A surface that mixes positive charges with nonpolar patches poses a chemical problem: a binder must cover the greasy side chains while leaving the charged ones solvated or paired. The site studied here, on large ribosomal subunit protein uL24 from Limosilactobacillus fermentum, was such a surface, built largely of strands and loops. Every structure and binding effect described below was predicted by computation, not measured.

Target sequence: MFLKTGDKVRVITGKDKGQEGTIKKTFAKENRVIVEGVNKIKKHQKPSNMNPNGGIIDTEAPINASNVMLLDPSTNEPTRVGFEVVDGKKVRVAKKSGKQID

Starting binder sequence: GEEDEELDGEEQDALGYAIMELFNKYGIDPDDPNAEKKARKAFKKNERELVVEALMKMGYSKKEAERLAKKKAKAFRRQAEKDIAMTLEILREQ

A model of the two together, with the target as the first chain:
Amino acid sequence: MFLKTGDKVRVITGKDKGQEGTIKKTFAKENRVIVEGVNKIKKHQKPSNMNPNGGIIDTEAPINASNVMLLDPSTNEPTRVGFEVVDGKKVRVAKKSGKQID
Amino acid sequence: GEEDEELDGEEQDALGYAIMELFNKYGIDPDDPNAEKKARKAFKKNERELVVEALMKMGYSKKEAERLAKKKAKAFRRQAEKDIAMTLEILREQ
């Protein structure tokens, strides 16, 4: 996975298509990400014998990394990510602008 | 074959969302040392309904969702274990 916490992304498919946000967490093995403000849990459950306090979870559910594209920091447009070696370090570049992301 | 039983990315995301809703519905406390066990029990109790609802939210008819839930039951169970662990990790960081 080339996406990192802190990357700005846009959802390009699925129910949240068109939404933008910052990656809060990555699950590299599962190829999934948590994006701030995207895929939020929307229901509060009423109190019951099984759940006396009701539902209080207010967070984002993971989405597949394939459903998002990184937004180029310089243009704020979706871009594919390439890699270059700069001073012996592998860095990410926005393929569309050619500019370094890292 | 294995391909017939694997979930695609949209099915995985739908189940992941449903698992988080399950935690909310059952009020599963992520700091409870038995949270994972409680989540597994809640999933087993609601397995078919939860998976069918998740698939219907993807746009499948009820008949197709029930057929897929049955056909891919093993894959949904495997993914649910991963999603329970991921959900606990997410909630414990809040």
């Amino acid at each position: 996975m080339f996406l990192k916490t802190g990357d700005k992304v846009r959802v390009i498919t699925g129910k949240d298509k068109g939404q933008e946000g910052t990656i809060k967490k990555t699950f590299a093995k599962e190829n999934r990400v948590i994006v701030e403000g995207v895929n939020k849990i929307k229901k509060h459950q009423k109190p019951s014998n099984m759940n006396p306090n009701g539902g209080i979870i207010d967070t984002e559910a993971p989405i597949n990394a394939s459903n998002v594209m990184l937004l180029d920091p310089s243009t704020n447009e979706p871009t594919r990510v390439g890699f270059e070696v700069v001073d012996g370090k592998k860095v990410r570049v926005a393929k569309k602008s050619g500019k370094q992301i890292d | 074959g294995e391909e017939d039983e694997e979930l695609d990315g949209e099915e995985q995301d739908a189940l992941g969302y449903a698992i988080m809703e399950l935690f909310n519905k059952y009020g599963i406390d992520p700091d409870d040392p038995n949270a994972e066990k409680k989540a597994r029990k809640a999933f087993k109790k609601n397995e078919r309904e939860l998976v069918v609802e998740a698939l219907m939210k993807m746009g499948y008819s009820k008949k197709e969702a029930e057929r897929l839930a049955k056909k891919k039951a093993k894959a949904f169970r495997r993914q649910a274990e991963k999603d329970i662990a991921m959900t606990l990790e997410i909630l414990r960081e809040q």

The 94-residue minibinder met the target mainly through helices 1 and 3. Each step made one substitution in the binder and compared it with the reference, the best design up to that point.

## Step 1: Asp13

With Asp13 to Asn in helix 1, the binder was predicted to bind better. Asp had formed a salt bridge with target Arg32 and a hydrogen bond to Asn67. Asn gave up both but kept the packing on target Ile63 and hydrogen bonds to Asn64, while binder Glu10 picked up Asn67. A neutral amide may be cheaper to bury here than a carboxylate. This variant became the reference.

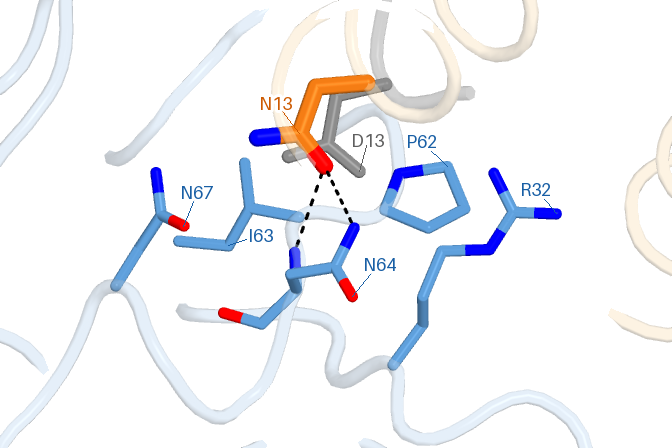
Asp13 to Asn near target Arg32, Ile63, Asn64 and Asn67, with the old side chain gray, the new one orange and target residues blue. In every panel, a dashed line is a polar contact in that particular model; only those that persist from model to model count as bonds in the text.

## Step 2: Ile28

Predicted affinity for the Ile28 to Leu variant was far lower than for the reference. Neither side chain at this loop position touched the target steadily, yet binder Tyr17 lost its contacts with target Asn39, Lys40 and Ala61. The effect was presumably indirect, perhaps through the binder's own packing.

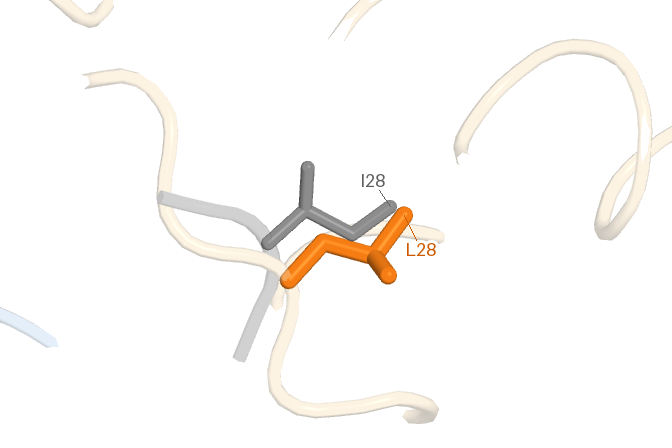
Ile28 to Leu, with the old binder laid onto the new pose and no target residue close enough to draw.

## Step 3: Asp83

Carrying Asp83 to Glu in helix 3, the binder improved in modelled binding. Both acids formed a salt bridge with target Arg32, so the contacts alone did not explain the gain. The extra methylene may have allowed a more relaxed pairing. Glu83 joined Asn13 in the reference.

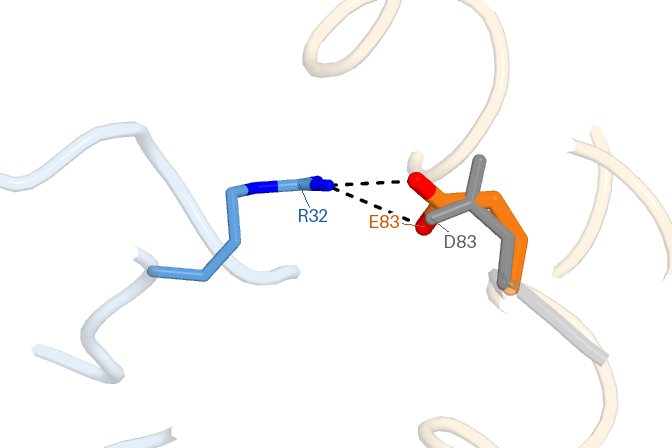
Asp83 to Glu beside target Arg32.

## Step 4: Met20

With Met20 to Tyr in helix 1, the binder was expected to bind far worse. Met had rested against target Ile41, Thr59, Glu60 and Ala61, whereas the variant could not be placed reliably on the target. A broad, rigid ring probably did not fit where a flexible chain had.

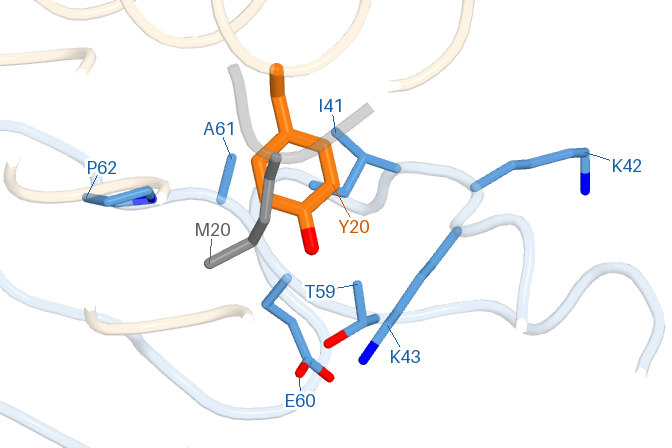
Met20 to Tyr among target Ile41, Thr59, Glu60 and Ala61.

## Step 5: Tyr17

The Tyr17 to Arg variant, in helix 1, had a computed affinity similar to the reference. Tyr had packed against target Asn39, Lys40, Ile41 and Ala61. Arg kept the Ile41 contact and a hydrogen bond to the Lys40 backbone, and added one to Asn39, but came close to the positive charge of target Lys15. Gains and costs may have cancelled, and Tyr stayed.

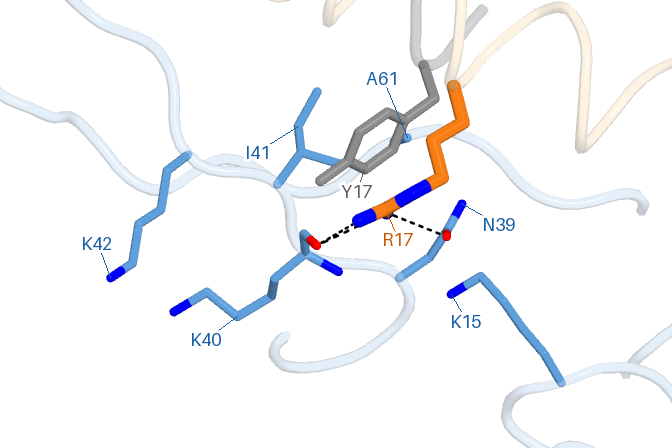
Tyr17 to Arg near target Lys15, Asn39, Lys40 and Ile41.

## Step 6: Met20

Carrying Met20 to Gln, the binder was severely impaired in predicted binding. The packing around target Ile41 and Ala61 gave way to an uncertain binding mode. Gln resembles Met in length and flexibility but ends in a polar amide, which suggested that this patch needed nonpolar character as well as fit.

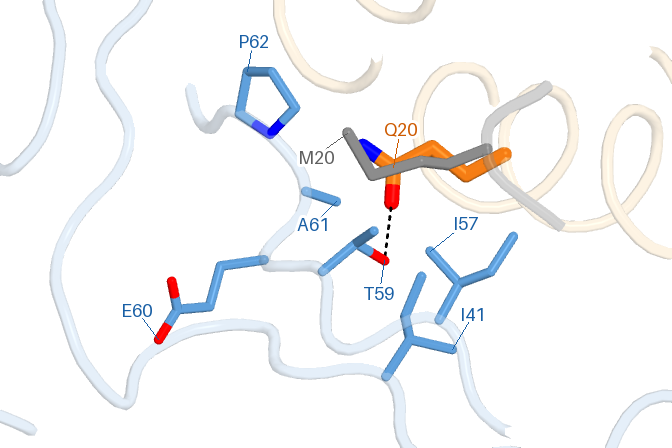
Met20 to Gln near target Ile41, Thr59 and Ala61.

## Step 7: Glu21

With Glu21 to Leu in helix 1, modelled binding was far worse. Glu had only grazed target Ile41, and Leu packed against it. However, the binder shifted, loosening Tyr17 from target Asn39 and Lys40, and Met20 from Thr59. The new hydrophobic contact may have come at the expense of a better overall arrangement.

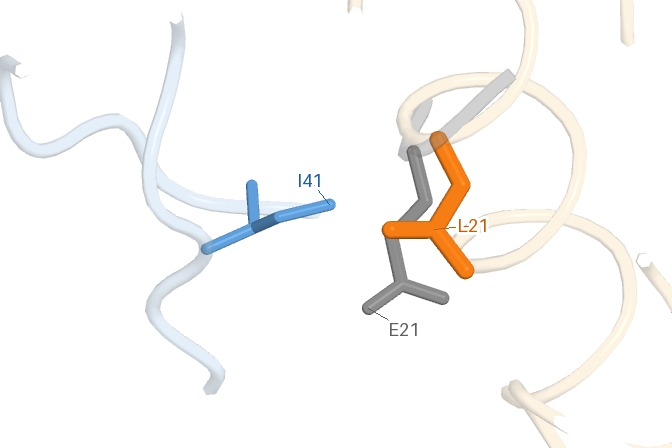
Glu21 to Leu beside target Ile41.

## Step 8: Glu93

Expected affinity for the Glu93 to Leu variant, near the end of helix 3, was similar to the reference. Leu still lay against target Lys25 but could not form Glu's salt bridge. That pair apparently added little, perhaps because binder Glu89 also paired with this lysine. Glu93 was retained.

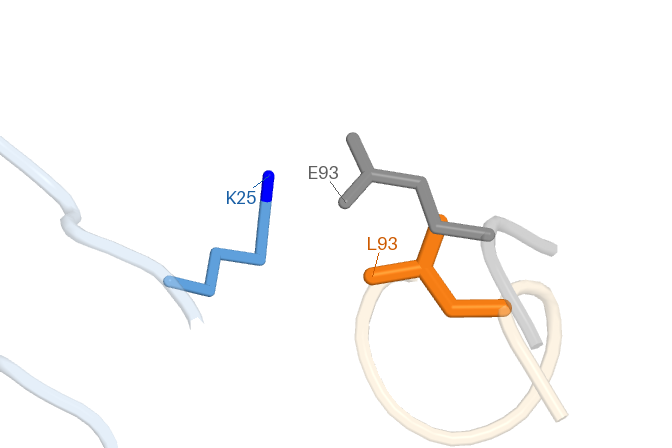
Glu93 to Leu beside target Lys25.

## Step 9: Asn13

Carrying Asn13 to Gln, the binder fell far below the reference in computed binding. Asn had packed on target Ile63 and hydrogen-bonded to Asn64, but with Gln no dependable complex emerged. Since the amide was the same, and the shorter Asp had also been accommodated, the added length was the likely problem.

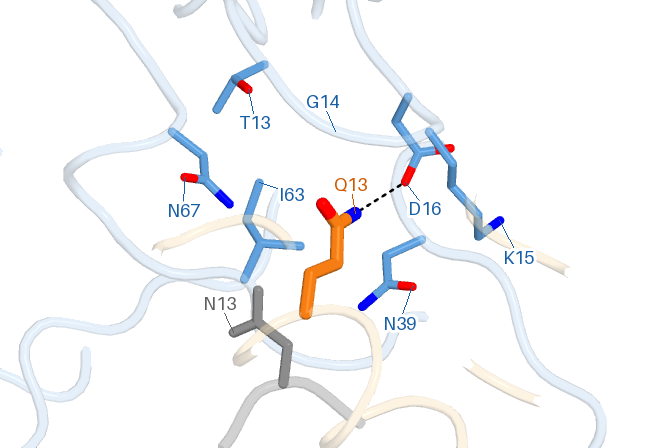
Asn13 to Gln near target Thr13, Lys15, Ile63 and Asn67.

## Step 10: Leu91

With Leu91 to Phe in helix 3, the binder was predicted to bind better. Leu had packed on target Ile57, while Phe lay against Lys43 and made a backbone hydrogen bond with it. Binder Asn24 also traded a hydrogen bond to the backbone of target Ile56 for one to that of His44. The ring probably suited the lysine's long hydrocarbon stem. The reference now carried Asn13, Glu83 and Phe91.

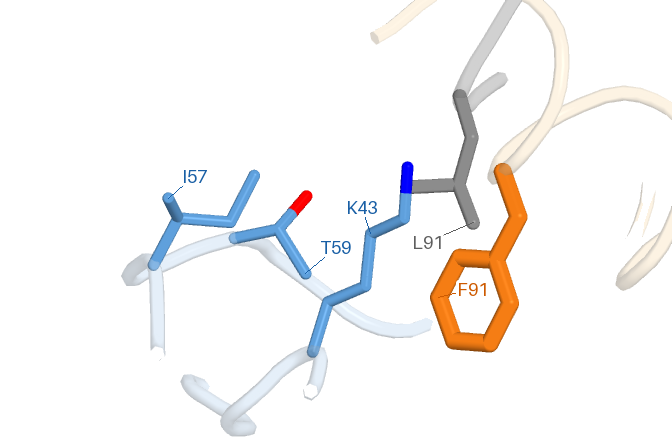
Leu91 to Phe near target Lys43, Ile57 and Thr59.

## Step 11: Glu21

The Glu21 to Lys variant had a modelled affinity similar to the reference. By now Glu21 packed against target Ile41, and Lys did likewise. Reversing the charge mattered little, suggesting that the contact ran through the side chain's stem. The substitution was not kept.

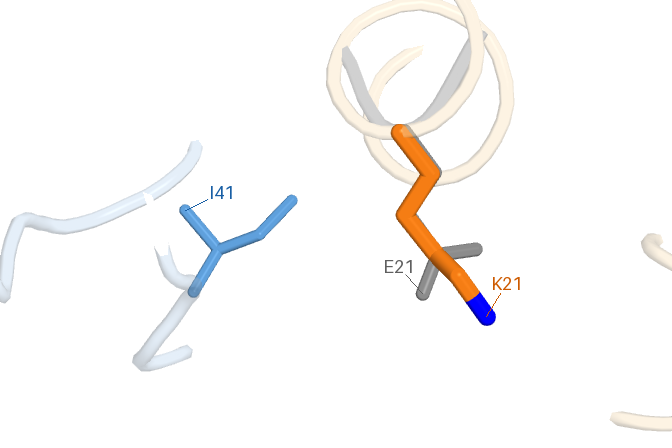
Glu21 to Lys beside target Ile41.

## Step 12: Glu21

Carrying Glu21 to Asn, the binder was essentially unchanged in expected binding. The shorter, neutral side chain still touched target Ile41. Polar residues of any charge thus seemed acceptable here, unlike Leu, although Leu had been tried on an earlier reference. Glu21 remained.

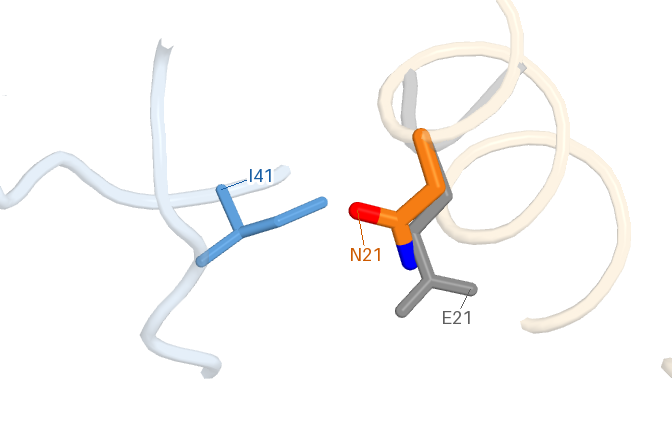
Glu21 to Asn beside target Ile41.

## Step 13: Gly16

With Gly16 to Asp in helix 1, computed binding was far worse. Gly had made only glancing contact with target Arg32, and the variant found no convincing position on the target. An acid near an arginine looks attractive, but the helix may have passed too close to leave room for it.

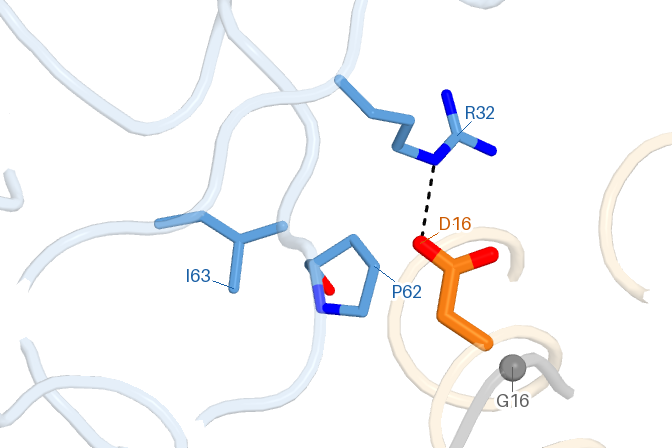
Gly16 to Asp near target Arg32, Pro62 and Ile63.

## Step 14: Glu83

Predicted affinity for the Glu83 to Met variant was far lower than for the reference. Met could not replace the salt bridge to target Arg32, and the model no longer placed the binder with confidence. Because Asp and Glu had both supported the complex, the negative charge appeared to be the key feature.

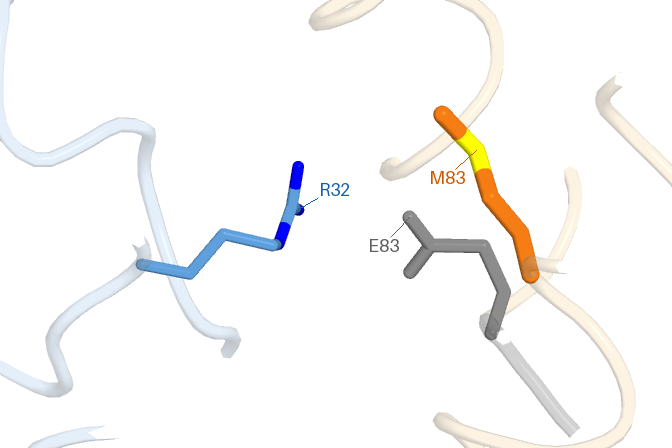
Glu83 to Met beside target Arg32.

## Step 15: Met20

Carrying Met20 to Ile, the binder was greatly impaired in modelled binding. Ile touched target Ile41 and Ala61 just as Met had, but nearby binder Tyr17 lost its contacts with Asn39, Lys40 and Ala61. Together with the Tyr and Gln results, this suggested a need for a side chain that was unbranched and flexible as well as nonpolar.

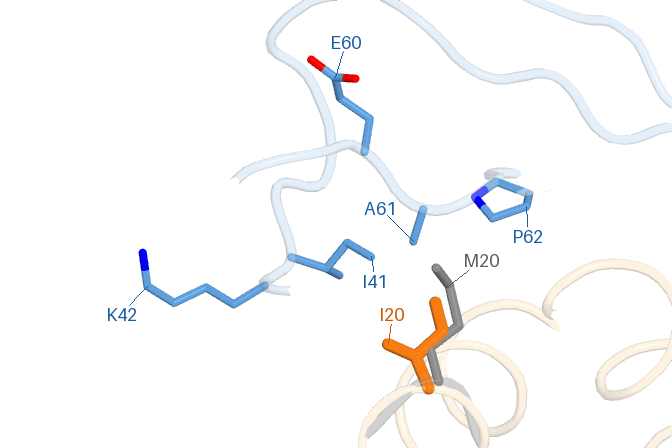
Met20 to Ile near target Ile41, Ala61 and Pro62.

## Step 16: Glu89

With Glu89 to Asp in helix 3, the binder was expected to bind about the same. Asp kept the salt bridge to target Lys25 and the packing on Phe27, losing only the packing on the lysine. A flexible lysine can probably reach either acid. The reference kept Glu89.

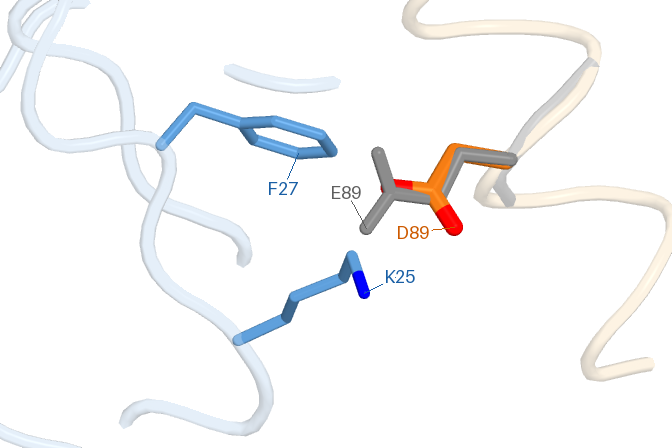
Glu89 to Asp near target Lys25 and Phe27.

## Step 17: Phe91

The Phe91 to Glu variant had a computed affinity similar to the reference. Glu still packed on target Lys43, with a salt bridge in place of the backbone hydrogen bond. The lysine apparently offered two comparable options, a stem for a ring and a charged tip for an acid. Phe91 was retained.

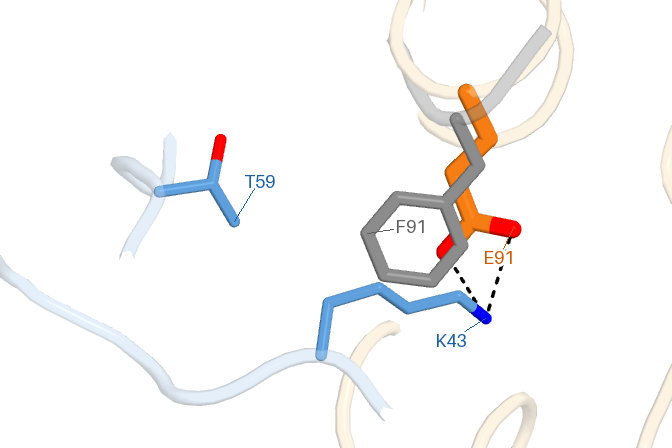
Phe91 to Glu near target Lys43 and Thr59.

## Step 18: Glu93

Carrying Glu93 to Asp, the binder was essentially unchanged in predicted binding. Asp kept the salt bridge to target Lys25 but lost the packing, the reverse of what Leu had done. Neither contact seemed necessary by itself, and Glu93 stayed.

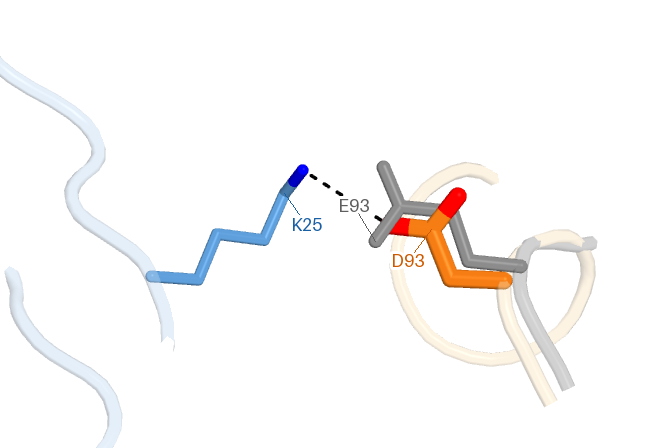
Glu93 to Asp beside target Lys25.

## Step 19: Tyr17

With Tyr17 to Phe, modelled binding was about the same. Phe preserved the packing on target Asn39, Lys40, Ile41 and Ala61 but lost the hydrogen bond to the Lys40 backbone. The hydroxyl therefore seemed dispensable, though the reference kept Tyr.

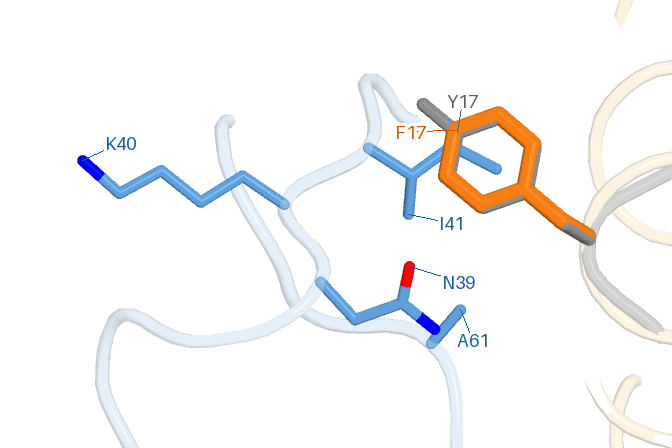
Tyr17 to Phe among target Asn39, Lys40, Ile41 and Ala61.

## What the predictions favored

The best design was the reference from step 10, combining Asp13 to Asn, Asp83 to Glu and Leu91 to Phe. Its interface was modelled with confidence, and its predicted binding was far better than that of the starting binder.

Final binder sequence: GEEDEELDGEEQNALGYAIMELFNKYGIDPDDPNAEKKARKAFKKNERELVVEALMKMGYSKKEAERLAKKKAKAFRRQAEKEIAMTLEIFREQ

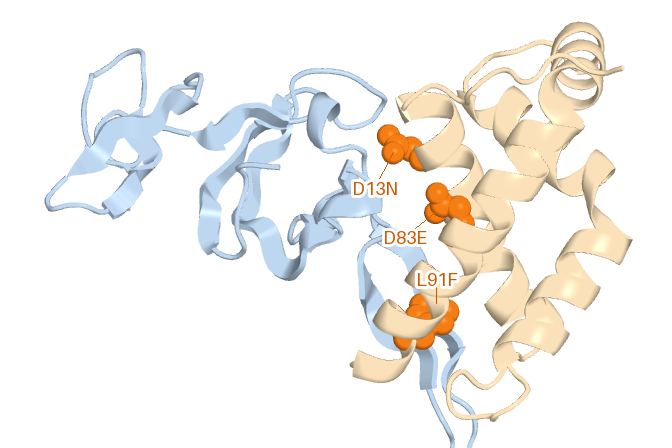
The final complex, with the target pale blue, the binder pale orange and the side chains that differ from the start as orange spheres.

On helix 1, the predictions favored a short amide at binder position 13 against target Ile63 and Asn64, Gly at 16, and Met at 20 against Ile41 and Ala61. Position 17 accepted an aromatic ring or Arg, and position 21 accepted varied polar residues.

On helix 3, they favored an acid at binder position 83, preferably Glu, for target Arg32, and Phe or Glu at 91 to engage Lys43. Positions 89 and 93, facing target Lys25, tolerated the substitutions tried. Binder Met86 and Ile90 covered target Phe27 but were never varied.

The predictions argued against lengthening residue 13, placing Asp at 16, removing the charge at 83, and putting a bulky, polar or branched residue at 20. They also disfavored Leu at 21, where a new hydrophobic contact came with a shifted binder, and at 28, where a conservative substitution proved costly without touching the target.